# Tuning a minibinder against a viral 2OG-Fe(II) oxygenase

The target is a 2OG-Fe(II) oxygenase protein from an unclassified Caudoviricetes virus.

Target sequence: MKLIDYVMVLDNVLDHQTCHQIIDKFQSHGELESQRREGLYQFDQLNLNTAGPNWDGELRTIITALRGSLTTYRQEVPTSGWPQQFGWEQVRMKRYLPNDNDQFPVHVDVADYKSARRFLVFFMYLNDVDEGGETTFPELNVAVKPKAGRVLIFPPMWQYPHTGEKPISAPKFIIGSYLHYV

Starting minibinder: MEIEEKGNLIDIFVNARDLSEEEKQKAIEEAIEVGKKLKKKNPDKDVAVVVLGADDDPFFFIEIN

Modelled complex:
Amino acid sequence: MKLIDYVMVLDNVLDHQTCHQIIDKFQSHGELESQRREGLYQFDQLNLNTAGPNWDGELRTIITALRGSLTTYRQEVPTSGWPQQFGWEQVRMKRYLPNDNDQFPVHVDVADYKSARRFLVFFMYLNDVDEGGETTFPELNVAVKPKAGRVLIFPPMWQYPHTGEKPISAPKFIIGSYLHYV
Amino acid sequence: MEIEEKGNLIDIFVNARDLSEEEKQKAIEEAIEVGKKLKKKNPDKDVAVVVLGADDDPFFFIEIN
Repeated sequence: MKLIDYVMVLDNVLDHQTCHQIIDKFQSHGELESQRREGLYQFDQLNLNTAGPNWDGELRTIITALRGSLTTYRQEVPTSGWPQQFGWEQVRMKRYLPNDNDQFPVHVDVADYKSARRFLVFFMYLNDVDEGGETTFPELNVAVKPKAGRVLIFPPMWQYPHTGEKPISAPKFIIGSYLHYV
Repeated sequence: MEIEEKGNLIDIFVNARDLSEEEKQKAIEEAIEVGKKLKKKNPDKDVAVVVLGADDDPFFFIEIN
């Protein structure tokens, strides 16, 4: 198997109406974390697990959708080396504004001891972005376009450096979680 | 607890918000037992216990086999 064979894109994992409702709720939420660190990353973020009980319905919907995509991944990718027990990292939603600044330069998701338990990445795109906003894998020559209800799954290790490109035509809304060793 | 079935998935959601650690553990154990019964009745479905409202990272998730 090649490195690209562990990267999976699934469409229509979450319906467009639900995607729009989640975005509307996020935009109305009073407290977003501004994650702006020059040279590293630029976006706004909300941890949905700690954002309050009014997010529990959305969390159930998101977790169910991610579990469905994991089922598909396990059918097509060898998983015999996986741990028998694992868990999901707390679900975070990010907003990249089309302001010629918001982005996430090339990085890996397992970068240190604190992130070392991650063994699978899940990104869920909540809206279309016609220009910009791609998740790129420069060493694989792959670009994944944001599309409402699309899920991207890949390993978090050093073999998979990736970017969050600046959105141009619209803001980008993305949800992330990870499988952890426990 | 709330049980949701969607396609091939059965999720047993446990709300741990405002529960003590002892209460949380008891609720999880009860959900596991319900999940085992559901798995026996639905051996071809993916059954899991999912804990919401806790500060755990990773948040609690148990596949029932």

All structures and binding effects described here are computed, not measured.

## The target helix and the binder's sheet

Round 1 tests R17K+L52G, which ranks far lower than the starting design. That design remains the reference, the best so far and the base for the next mutations. In it, binder R17 rests on target P53 and forms a salt bridge with target D56, while binder L52 lies against target R60. The variant cannot be placed reliably, so the cause is uncertain, but glycine removes a packing side chain and tends to weaken a β-strand.

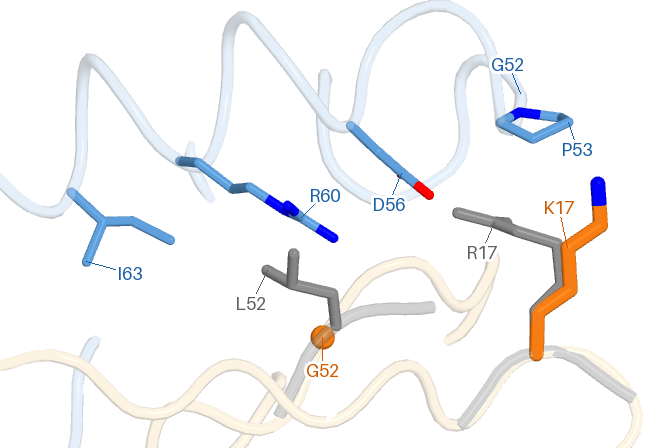
R17K+L52G overlaid on the reference pose near target P53, D56 and R60, with old side chains gray, new ones orange and target residues blue. Only one of the repeated predictions is pictured each time, with dashes for its possible hydrogen bonds; a bond that most other predictions lack is treated as absent in the text.

In round 2, E2Q+F13L+N15S+E63A is predicted to bind more weakly. Binder Q2 gives up the salt bridge to target R60, and A63 trades the one to target R74 for packing and a backbone hydrogen bond with target F86. Binder L13 still reaches R60, and position 15 had little contact to lose. The missing charge pairs may matter, though no mutation is tested alone.

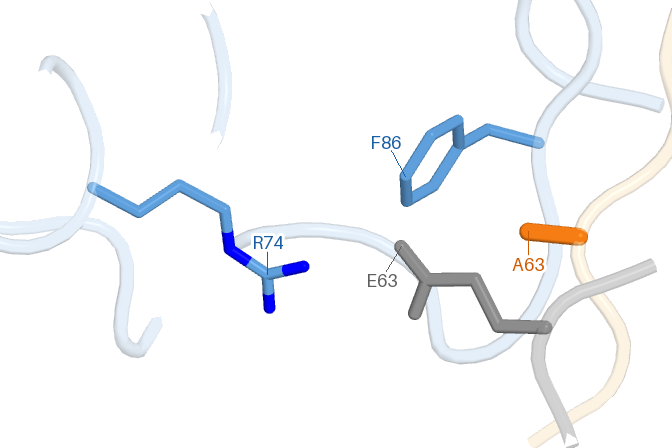
E63A beside target R74 and F86.

## The binder loop and the neighboring strands

Round 3 makes K6R+V47Y+D57K and ranks far worse. In the reference, binder K6 leans on target T64, V47 grazes target R67, and D57 hydrogen-bonds to the backbone of target Q90. Lysine might seem to suit the nearby target E89, but this region also holds target R92 and R117, which could repel it. With no dependable model of the variant complex, that remains a guess.

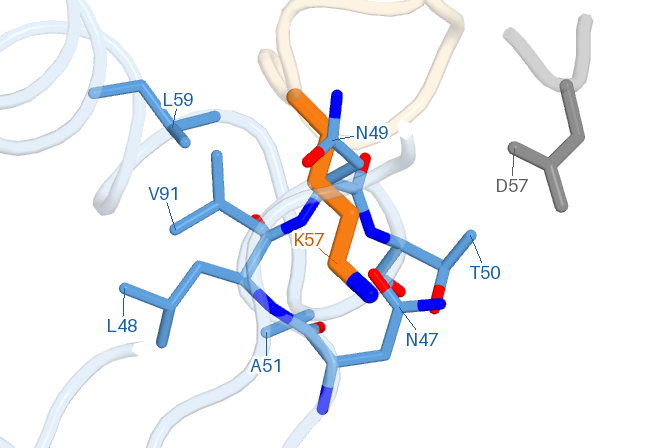
D57K superimposed on the reference pose, with target N49, T50, L59 and V91.

Round 4 introduces D46E+D55P+D57E, which is predicted to bind much more tightly and becomes the reference. Binder E46 keeps a hydrogen bond to target T71, now packs against it, and adds a salt bridge to target R74. Binder E57 still holds the backbone of target Q90 and gains a salt bridge to target R92, despite staying near the acidic E89. Binder P55 preserves a backbone hydrogen bond to Q90. Glutamate's extra methylene plausibly extends the reach to the arginines, and proline may stiffen the loop, but their shares cannot be separated here.

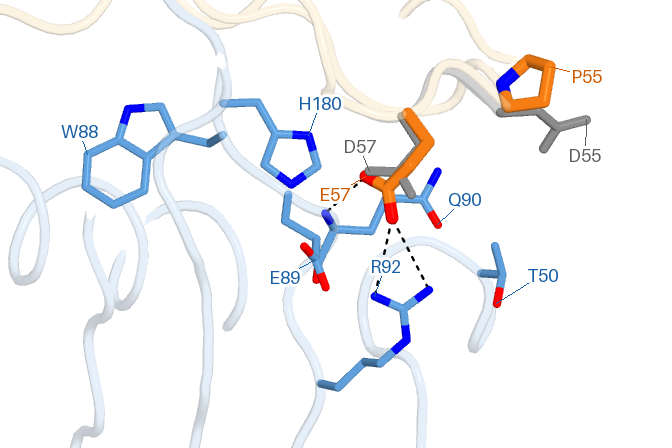
D57E and D55P near target E89, Q90 and R92.

With E4V+P58G, round 5 ranks lower. Binder P58 nestles among target G87, W88, R117, H180 and V182, whereas glycine only skims the surface and probably loosens the loop. Binder V4 loses the salt bridge to target R60 but packs against both R60 and T64. Farther away, binder E46 lets go of target R74, so the cost may extend beyond the mutated sites.

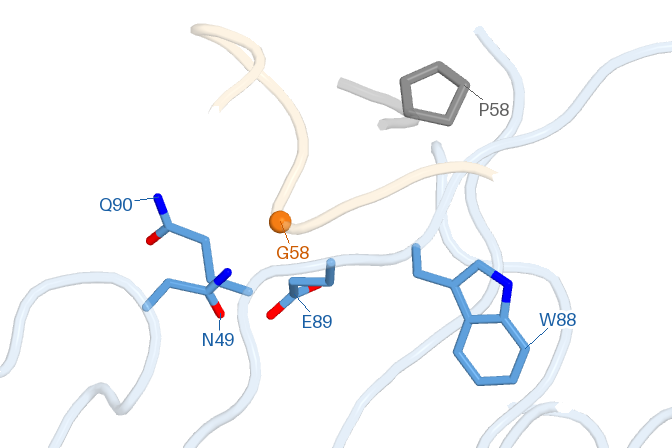
P58G near target N49, W88, E89 and Q90, with the old binder overlaid on the new pose.

Round 6, V50I+L52I, is predicted to stabilize the complex, and both mutations are carried forward. On the binder's third strand, V50 only brushes target I63, while I50 sits against it. At position 52, contact shifts from target L59 and I63 to target D56, L59 and R60, and nearby binder N15 gains a hydrogen bond to target D56. Isoleucine is hydrophobic and favors strands, so the pair probably fits the sheet more closely to the target helix.

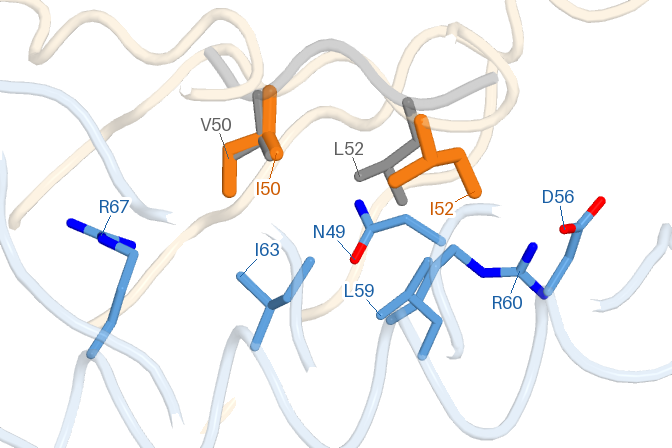
V50I+L52I facing target D56, L59, R60 and I63.

## The charged edges of the interface

Round 7 tries F13E+E46H+E63L, expected to be a far weaker binder. The reference uses F13 to cover target R60 and I63, E46 to engage target R67 and T71, and E63 to pair with target R74. The variant's placement is too uncertain to read contacts from. A likely problem is that it removes acids facing arginines while putting a charge beside a hydrophobic patch.

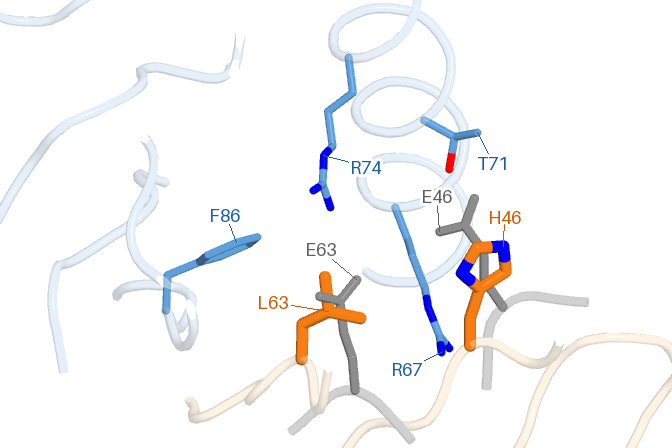
E63L and E46H with target R67, T71, R74 and F86.

L9A+R17Y+E46L+E57D, in round 8, ranks far lower. The mutations shrink binder L9, which lies on target T64 and R67, and remove the charges that pair binder R17 with target D56 and binder E46 with target R67. Only E57D conserves a charge. Again no trustworthy binding geometry emerges, so the loss cannot be traced to a particular contact.

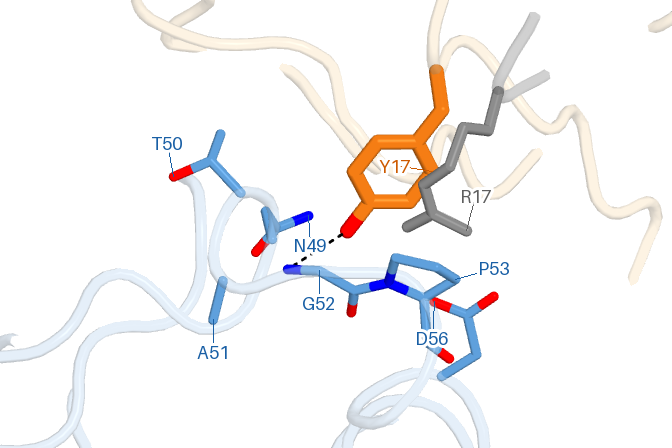
R17Y near target N49, P53 and D56.

## The loop at target W88 and Q90, and the sheet beside it

Round 9 changes the binder loop with A54T+P55Y+E57H+P58Y and is predicted to destabilize the complex greatly. Binder Y55 no longer holds target Q90, and H57 bonds to the Q90 backbone but lacks the salt bridge to target R92. Binder Y58 still meets target G87 and W88, while T54 stays marginal. Replacing both prolines may cost the loop a shape that larger rings cannot restore.

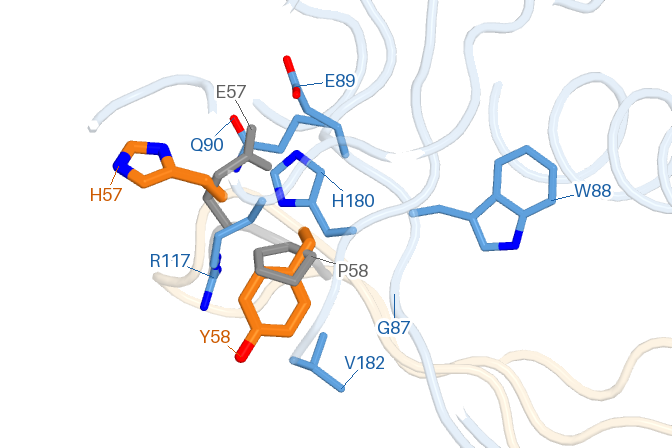
P58Y and E57H among target G87, W88, Q90, R117 and V182.

In round 10, F13V+E46D ranks far worse. Binder V13 retains contact with target R60 but falls short of target I63. Binder D46 still hydrogen-bonds to target T71, yet stops packing on it, and a backbone hydrogen bond replaces the salt bridge to target R67. Both mutations shorten a side chain, suggesting that reach matters at one or both positions.

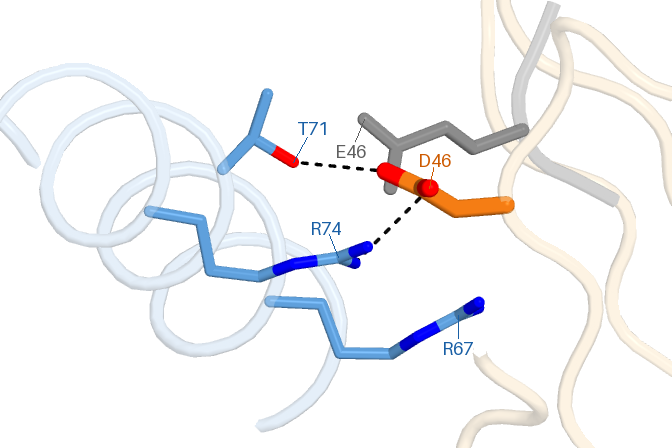
E46D opposite target R67, T71 and R74.

Round 11 pairs I52L+E57P, and the design is predicted to bind much more weakly. Binder L52 keeps target R60 but leaves target D56 and L59. Binder P57 makes no lasting contact, giving up target E89, Q90 and R92. Proline has neither a carboxylate nor a backbone NH, which may explain why it would fit poorly here even with prolines nearby.

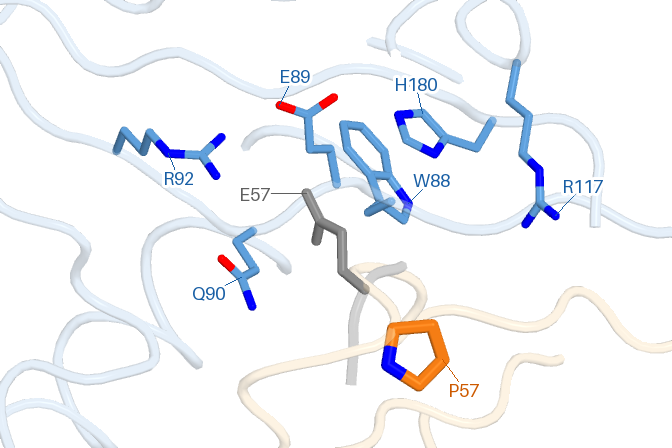
E57P near target E89, Q90 and R92.

For round 12, E2V+E4I+I52L+P58L ranks far lower. Binder L58 lies against target E89 instead of proline's site at target G87, W88 and H180, and L52 only grazes the target helix. Binder V2 and I4 both maintain packing with target R60, although the salt bridge from position 4 is gone. The contacts point toward a poorer fit at 52 and 58 without proving it.

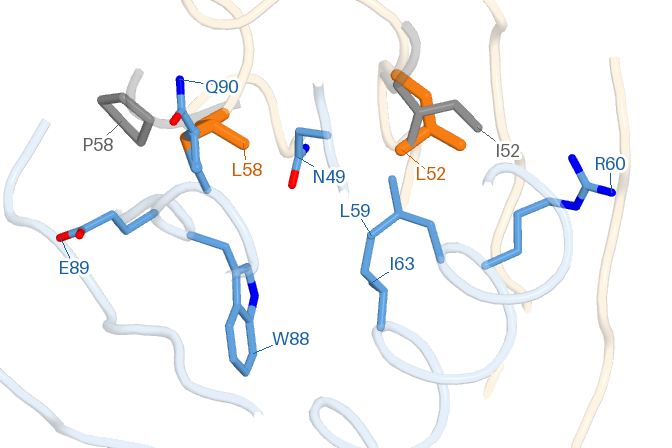
P58L and I52L with target L59, R60, I63, W88 and E89.

Round 13 combines E2V+K6A+P55D+P58I, giving what is expected to be a weaker binder. Binder I58 stays on target W88 and H180 and reaches V182, but loses G87. Binder D55 drops the hydrogen bond to target Q90, A6 drops the one to the backbone of target V13, and V2 still meets target R60. Hydrophobic contact at 58 may not substitute for proline's backbone constraint, though the other changes confound this reading.

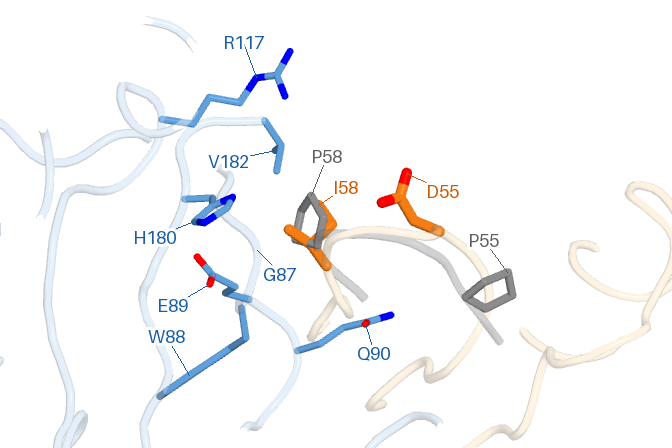
P58I and P55D beside target W88, Q90, H180 and V182.

L38I+E57D, in round 14, ranks about the same and is not kept. Position 38, on the binder's helix, has no stable contact with the target before or after. Binder D57 preserves both the hydrogen bond to the target Q90 backbone and the salt bridge to target R92. Either acid thus appears to serve in this loop, suggesting that round 4 owes more to its other mutations and that E57D is not the main fault in round 8.

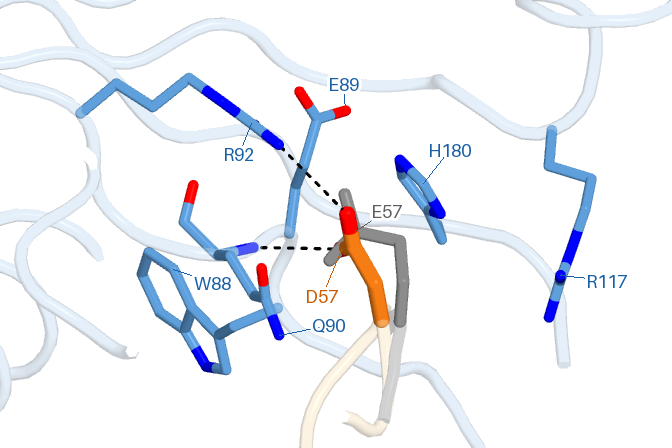
E57D next to target E89, Q90 and R92.

Round 15 tests A54S+P58A+E63I, which is predicted to bind far more weakly. Binder A58 retains only target H180 from proline's site, and I63 cannot form the salt bridge to target R74. Binder E46 also loses its hold on target T71. A new backbone hydrogen bond from binder S54 to target Q90 apparently does not make up for these losses.

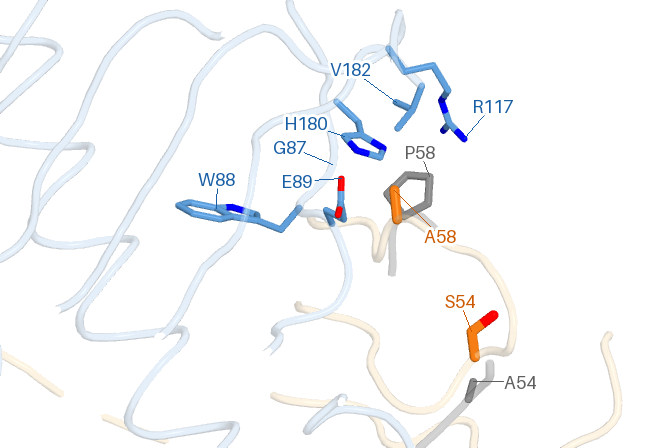
P58A and A54S with target G87, W88 and H180.

## The sheet over target R60, T64 and R67

In round 16, E2V+E4I+K6S+A54S ranks higher and becomes the reference. Binder V2 rests on target R60, and I4 trades the R60 salt bridge for packing across target R60 and T64. Binder S6 releases target V13 and scarcely reaches T64, while S54 remains at the fringe of target Q90. The β-branched residues may steady the first strand and cover the nonpolar stem of the arginine. E2V and E4I also appear in round 12, which strengthens the suspicion that I52L or P58L causes that decline.

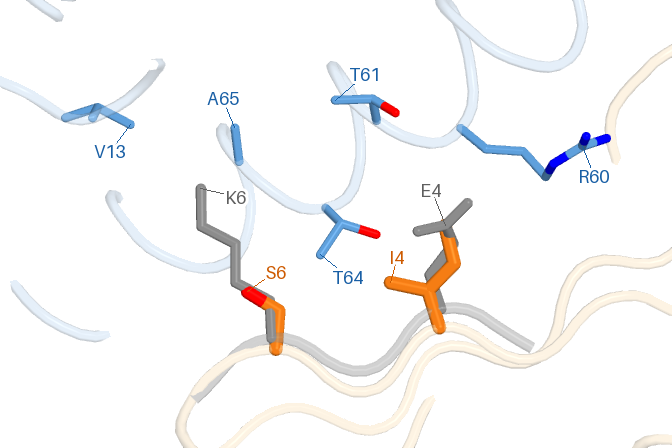
E4I and K6S near target V13, R60 and T64.

Round 17 applies I4A+D11Q+R17M and ranks far worse. The binder adopts a different pose in which none of the new residues keeps a consistent contact. Gone are the packing of I4, the bonds from binder D11 to target T64 and R67, and the salt bridge from binder R17 to target D56. Together these interactions probably align the sheet along the helix.

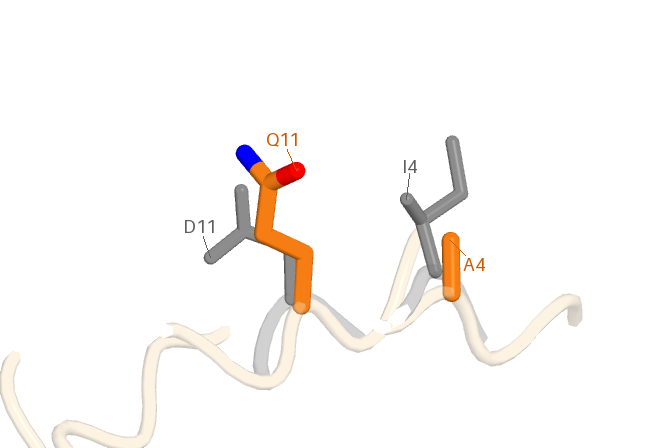
D11Q and I4A with the old binder overlaid on the new pose, where no target residue is near enough to draw.

Round 18, A48Q+E57K+F61E, is predicted to destabilize the complex severely. Binder Q48 gains a hydrogen bond to target R67, but K57 loses the links to target Q90 and R92. Binder E61 touches and hydrogen-bonds to target W88, yet abandons the phenyl ring's contacts with target R67 and F86. The new polar bonds seem a poor exchange for aromatic packing and a matched charge.

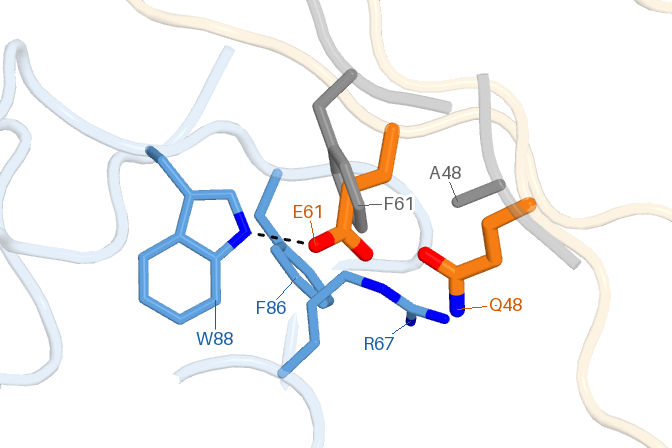
F61E and A48Q against target R67, F86 and W88.

## The whole interface

The best design comes from round 16 and ranks far better than the start. It carries E2V+E4I+K6S+D46E+V50I+L52I+A54S+D55P+D57E, gathered in rounds 4, 6 and 16.

Final minibinder: MVIIESGNLIDIFVNARDLSEEEKQKAIEEAIEVGKKLKKKNPDKEVAVIVIGSPDEPFFFIEIN

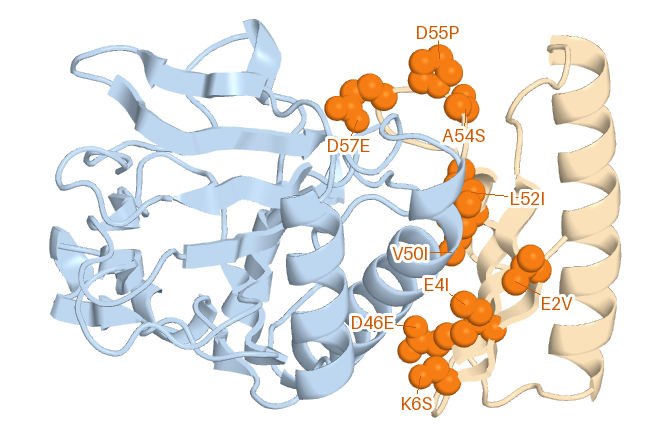
The final complex, with the target pale blue, the binder pale orange and side chains that differ from the start as orange spheres.

Along the target helix, the predictions favor a hydrophobic sheet face, with binder V2, I4, L9, F13, I50 and I52 covering target L59, R60, I63, T64 and R67. Around it they favor complementary charges: binder R17 for target D56, D11 for target R67, E46 for target R67 and R74, and E63 for R74. Target R60 appears to accept nonpolar packing in place of a salt bridge.

Beside the helix, the favored binder has prolines at 55 and 58, with P58 seated against target G87, W88 and H180, and either acid at 57 to engage target Q90 and R92. Binder F59 and F61 supply aromatic packing on target W88, although F59 is never varied.

Because the mutations come in groups, these preferences are inferences. On that footing, the predictions favor avoiding any replacement of binder P58, a nonacidic residue at 57, smaller side chains at 13 or 52, charges in place of F13 or F61, and the removal of charges at 11, 17, 46 and 63.